Minibinder mutations against a VOC domain protein

The binder covers a sheet of strands and its bordering loops on a VOC domain-containing protein from Actinomycetota. This surface mixes aromatic side chains with histidines and glutamates. All structures here are models, and every effect on binding is computed from them rather than measured.

Target sequence: MEIKGIVWVGTATDRYDEAVAFFRDVLGLDVFHESPNLTVLRTGSGEWVEVFGPGHEHFGEFDRGPVVEFLVDDVPAARAELEARGVAFLHEDHSWNGYTWAHFRGPDGNIYGITSGPYRGGEAA

Starting binder, 67 residues: GPFAYSYKKPEALSPEELAFLIAFLKKLLAVLRRNPDASPEVIRETERSIREAERLLRAKEEEERRQ

Backbone model:
């Protein structure tokens, strides 16, 4: 497999409003979508930042710092390669609307992931 | 990956959640149409997802009016 970059960052926090305001107002990221306990922001290059608040169903799944996802061409194939090298994945592959991703713990105890999908390109209007 | 509403089937979403999903998908569709790396299949899937979410929202709103 080839790691083609970092394209997605997710963070779960009980300081949700403060975190969203930081990304939006201090870092100047583009707010792409807002809903209760979920904000999606995009960088200038189109990479995604998702912020989850306590009411979001998956809030507790990110139990250590921000999660980053590495872009690969084929998540099932990359997962198989990583598993053969001793990486323990946290769940089955997730798929939604042409995006696929899977999370694993690194040796430092933090959560990381691999993902595929059209994250980059297509400037916000 | 996109965690938005990926953990629930659209049929299980409330009218409010469906409205948020529709807004998200419409913004995503606009970005995908401008992205040369987005396949025609992903664009068509996004279009279908919008139509289905809109259909479900209308059905749930009509259901609530009958109560």
């Amino acid at each position: 497999m080839e790691i083609k970059g970092i394209v997605w960052v997710g963070t779960a926090t009980d300081r949700y409003d403060e975190a969203v305001a930081f990304f939006r107002d201090v870092l100047g990221l583009d707010v792409f979508h807002e809903s209760p306990n979920l904000t999606v922001l995009r960088t200038g290059s189109g990479e995604w930042v998702e912020v989850f608040g306590p009411g979001h169903e998956h809030f507790g799944e990110f139990d250590r710092g921000p999660v980053v996802e590495f872009l690969v061409d084929d998540v099932p194939a990359a997962r198989a390669e990583l598993e053969a090298r001793g990486v323990a994945f946290l769940h089955e592959d997730h798929s939604w609307n042409g995006y696929t991703w899977a999370h694993f713990r690194g040796p430092d105890g933090n959560i990381y992931g691999i993902t595929s999908g059209p994250y980059r390109g297509g400037e916000a209007a | 990956g996109p965690f938005a509403y990926s953990y629930k089937k659209p049929e299980a979403l409330s009218p409010e959640e469906l409205a948020f999903l529709i807004a998200f998908l419409k913004k995503l569709l606009a970005v995908l149409r401008r992205n040369p790396d987005a396949s025609p299949e992903v664009i068509r899937e996004t279009e279908r997802s919008i139509r289905e979410a809109e259909r479900l929202l209308r059905a749930k709103e009509e259901e609530e009016r009958r109560q």

The binder meets the target through an N-terminal loop, two helices and the loop connecting them. Each trial mutates the working design, the best so far, which is initially the starting binder. Mutated residues belong to the binder, and their contact partners to the target.

Trial 1 is F3R/V31T/N35I. Binder F3 lies against target F52 and F62, V31 against F32 and R42, and N35 hydrogen-bonds to the R120 backbone. Predicted affinity falls. R3 forms a salt bridge with E61 but leaves F62, T31 trades its packing for a hydrogen bond to R42, and I35 loses the backbone bond. The new polar contacts apparently do not repay these losses.

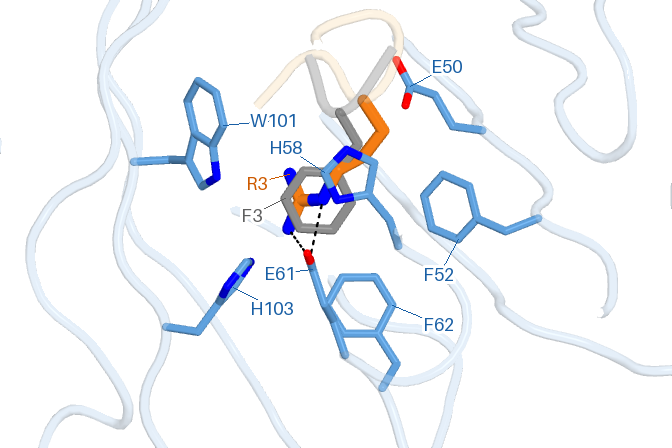
F3R near target F52, E61 and F62, with the old side chain gray, the new one orange and target residues blue. Throughout, dashed lines are the polar contacts of just the one model drawn; a bond that most other predictions lack is treated as absent in the text.

Trial 2 makes L25A/K27R/R34V/S49D. L25 rests on target W96, while K27, R34 and S49 hydrogen-bond to F32, E123 and N97, respectively. The result is a large predicted loss. The binder cannot be placed reliably, so no contacts are available to explain it.

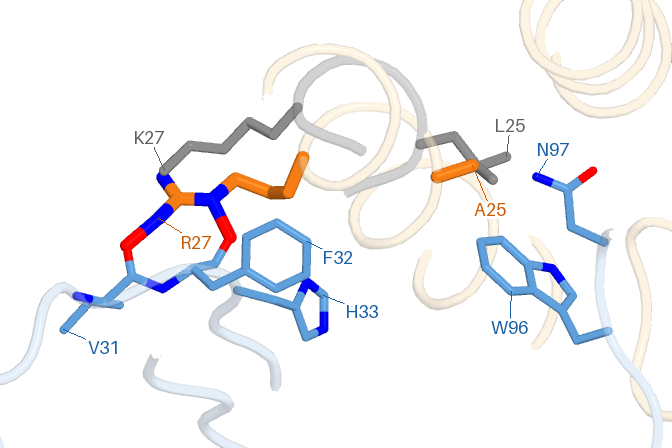
K27R and L25A beside target F32, H33 and W96.

Trial 3 combines F3G/E16Q/L28F. F3 occupies the F52/F62 patch, E16 has no lasting partner, and L28 sits against target W48 and W96. Computed binding goes down. Glycine vacates the patch, Q16 stays off the interface, and F28 meets Y99 in place of W96. Lost nonpolar packing is a likely cause.

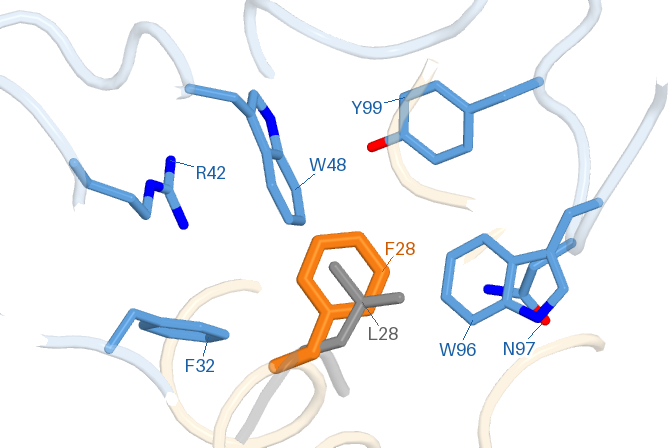
L28F among target W48, W96 and Y99.

In trial 4, F20H/R34K, the outgoing F20 covers target H33, S35 and P36, and R34 bonds to the E123 backbone. The pair is predicted to be tolerated, with little change, but is not kept. H20 retains S35 and P36, and K34 only grazes G122, suggesting that the E123 bond matters little.

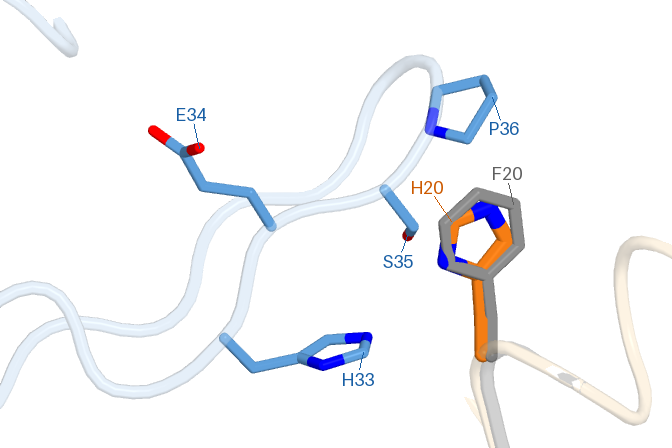
F20H next to target H33, S35 and P36.

Trial 5 is P2Q/F20I/V31P. P2 nestles among target W48, W96, Y99 and W101, F20 lies over H33, S35 and P36, and V31 meets F32 and R42. Predicted binding is weaker. Q2 and I20 make only glancing contact, and P31 none that persists. Giving up the aromatic nest probably hurts, and proline may also distort the first helix.

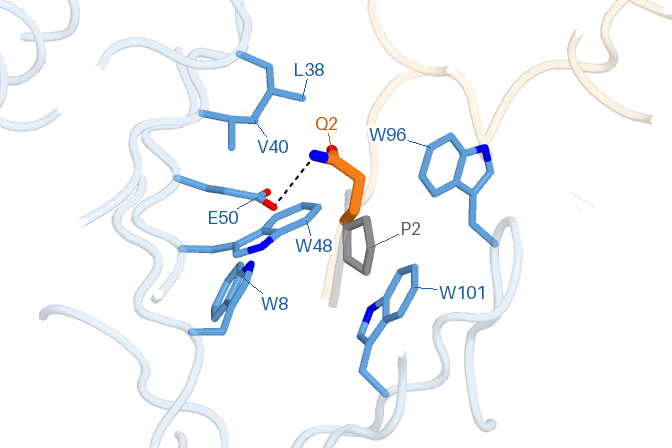
P2Q with target W8, W48, W96 and W101.

Trial 6 introduces F3M/Y7K, where F3 contacts target F52 and F62 and Y7 leans on E57 and H58. Predicted affinity holds level, and the working design stands. Flexible M3 keeps both phenylalanines and also reaches W8, H58 and W101, while K7 pairs with E61. Both seem to be fair substitutes here.

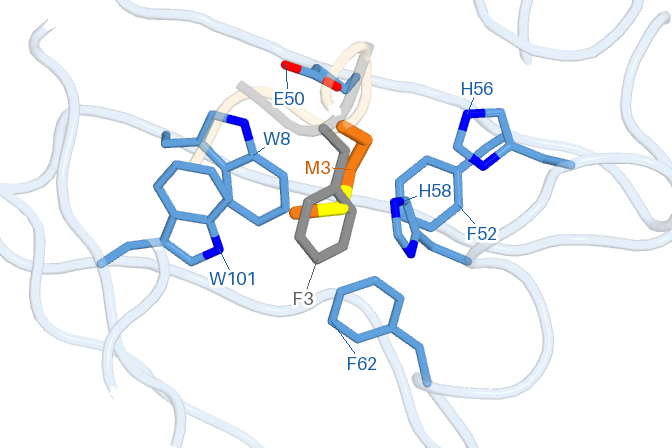
F3M amid target W8, F52, F62 and W101.

Trial 7 makes N35Y/T46N. N35 bonds to the target's R120 backbone, and T46 to N97. Predicted affinity rises, and this becomes the working design. Y35 bonds to the Y119 backbone and lies along R120 and G121, while N46 engages both backbone and side chain of N97. Either could help by holding a target loop more closely.

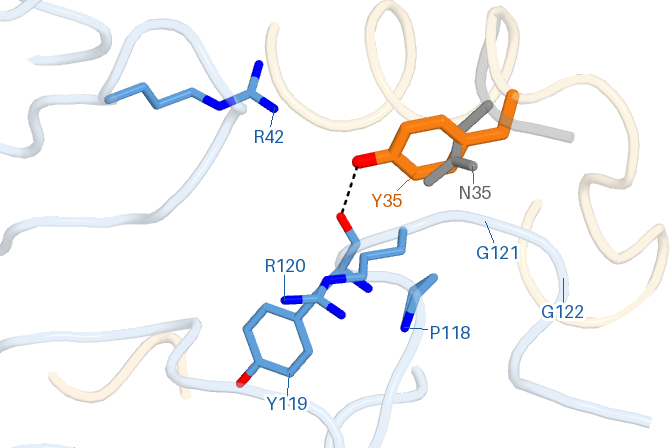
N35Y alongside target Y119, R120 and G121.

Trial 8 is F3Y/S6E/F24D/N46L. F3 sits in its aromatic pocket, S6 touches target W96 and W101, F24 packs against F32, H33, V40, W48 and W96, and N46 holds N97. Computed binding drops sharply, and no dependable binding arrangement emerges. Placing carboxylates against tryptophans is plausibly costly, although no mutation can be singled out.

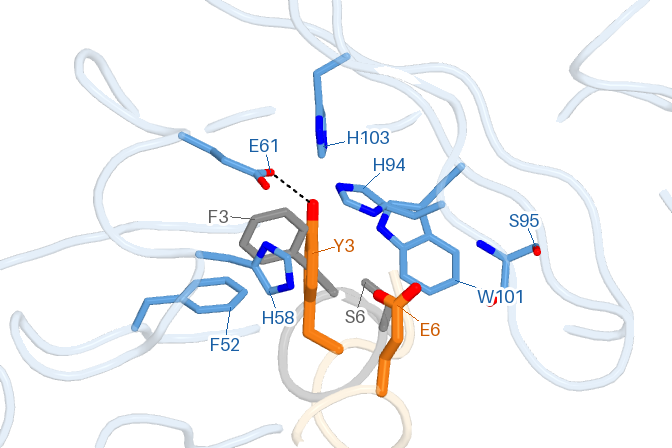
F3Y and S6E near target F52, H58, H94 and W101.

Trial 9 brings G1N/A4L/S6W. The G1 backbone bonds to target W8 and E69, that of A4 to E50 and H56, and S6 adjoins W96 and W101. The set is predicted to be damaging. N1 and W6 add contacts, but L4 loses its backbone bonds. Larger side chains may keep this loop from seating properly.

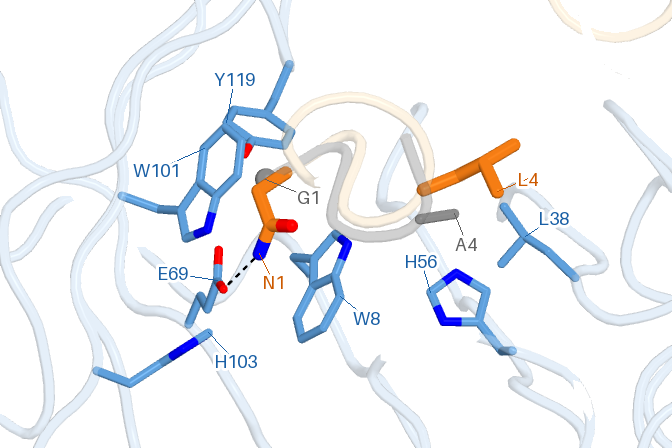
G1N and A4L with target W8, L38, H56 and E69.

Trial 10 is F3M/A23E/Y35N. F3 fills the pocket around target F52 and F62, A23 has no regular partner, and Y35 bonds to the Y119 backbone. A predicted gain follows, and all three are carried forward. M3 adds W101 and a backbone bond to H58, E23 hydrogen-bonds to H33, and the restored N35 bonds to the P118 backbone. Closer pocket filling may contribute, but the credit cannot be divided.

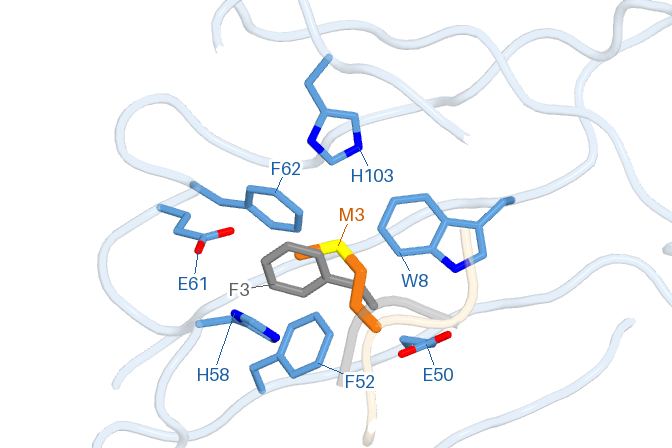
F3M surrounded by target W8, F52, H58, F62 and H103.

Trial 11 combines Y7K/K8R/L32N/V42I. Y7 contacts target H58 and H94, K8 brushes E57, L32 rests on P118, and V42 on G98. Predicted binding is stronger, making this the working design. K7 and R8 form salt bridges with E61 and E57, and I42 reaches P118 as N32 draws back. Matching the acidic loop's charge is a plausible benefit, though Y7K with F3M brought no predicted gain earlier.

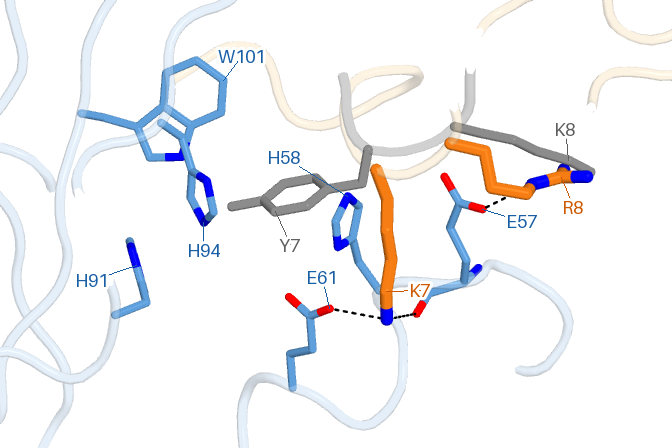
Y7K and K8R facing target E57, H58 and E61.

In trial 12, L28V/S49Y, the outgoing L28 packs against target W48, W96 and Y99, and S49 bonds to N97. Computed binding hardly moves, so neither is adopted. V28 touches F32 instead, while Y49 lies against W96 and hydrogen-bonds to it, perhaps making up for the shorter side chain at 28.

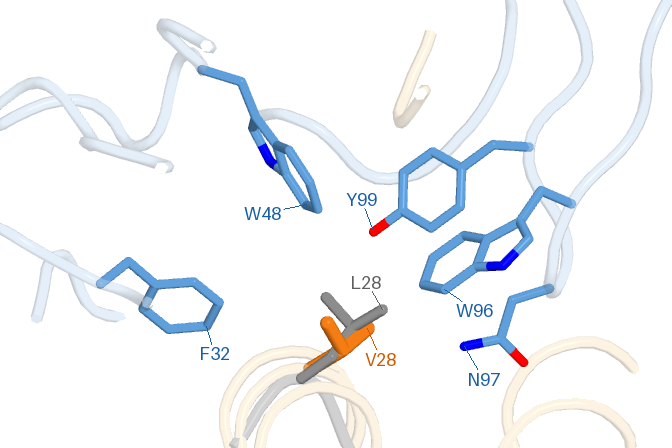
L28V with target F32, W48, W96 and Y99.

Trial 13 makes Y5A/R34K/S49Q. Y5 hydrogen-bonds to target H33 and S35, R34 skims the C-terminal tail, and S49 bonds to N97. Predicted affinity falls steeply. A5 shifts to W96, binder S6 leaves W96 and W101, and Q49 touches N97 without bonding, while K34 remains peripheral. The combined losses in the loop and second helix may be responsible.

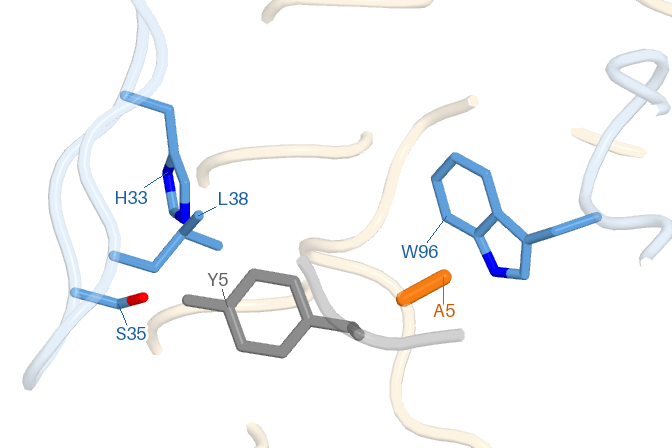
Y5A near target H33, S35, L38 and W96.

Trial 14 is A4V/R8K/F24Y/L28E. A4 makes backbone bonds to target E50 and H56, R8 pairs with E57, and F24 and L28 share W48 and W96. Predicted binding is much weaker. V4 loses the backbone bonds, K8 the salt bridge, and Y24 the V40 contact. E28 bonds to N97 and Y99 but abandons both tryptophans, whose nonpolar faces probably suit a charge poorly.

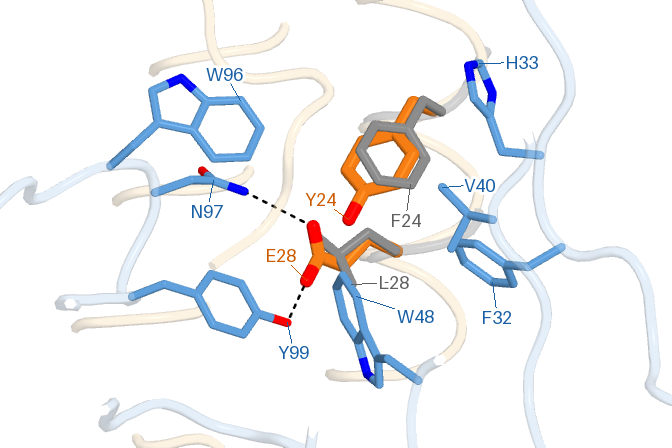
F24Y and L28E among target F32, W48, W96 and Y99.

Trial 15 introduces L28A/R34Y/A38I. L28 lies against target W48, W96 and Y99, R34 grazes the tail, and A38 meets P118. Computed binding goes far down. A28 scarcely reaches F32, Y34 finds no stable partner, and I38 stays on P118, though binder N35 loses its bond there. Alanine likely leaves a gap, with nothing added to compensate.

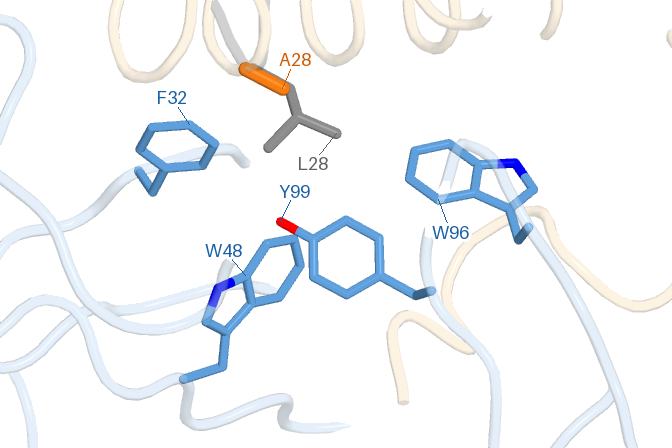
L28A beside target F32, W48, W96 and Y99.

Trial 16 is M3Q/Y5A/F20H/N46T. M3 fills the aromatic pocket, Y5 bonds to target H33 and S35, F20 covers H33, S35 and P36, and N46 bonds to the N97 backbone. Predicted affinity is essentially unchanged, and the working design stays. Q3 preserves much of the pocket packing, A5 moves onto W96 and W101, H20 keeps S35 and P36, and T46 makes only light contact. The loop seems able to reseat, so Y5A alone probably does not explain trial 13.

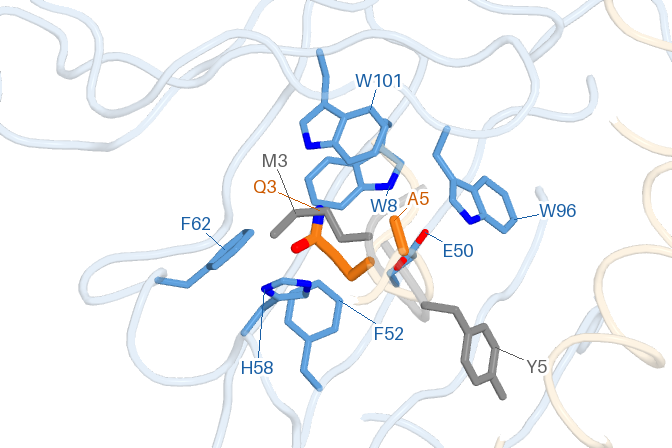
M3Q and Y5A with target F52, F62, W96 and W101.

The best design overall comes from trial 11 and carries F3M/Y7K/K8R/A23E/L32N/V42I/T46N. Its predicted binding is far stronger than the starting binder's, and its interface is modelled with confidence.

Final binder: GPMAYSKRKPEALSPEELAFLIEFLKKLLAVNRRNPDASPEIIRENERSIREAERLLRAKEEEERRQ

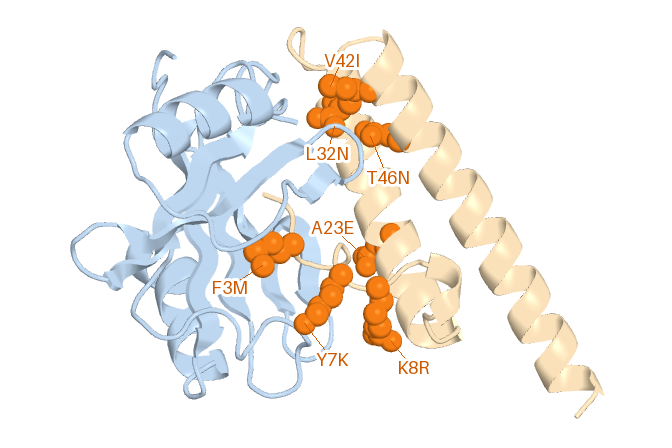
The final complex, with the target pale blue, the binder pale orange and side chains that differ from the start as orange spheres.

For this target, the predictions favor a closely seated N-terminal loop, with small G1 and A4 making backbone bonds and P2 tucked among the tryptophans. Position 3 suits methionine or phenylalanine, and tolerates glutamine, against target F52 and F62. Basic residues at 7 and 8 complement target E61 and E57. On the first helix, F24 and a medium aliphatic residue at 28, preferably leucine, cover the aromatic face around target W48 and W96. Binder E23, N35, N46 and S49 supply hydrogen bonds at the edges, while positions 20 and 34 allow some variation.

Because every trial changes several residues, the cautions are inferences. The predictions argue against glycine or arginine at 3, extra bulk at 1, 4 and 6, acids at 6, 24 and 28, alanine at 28, and proline within the first helix.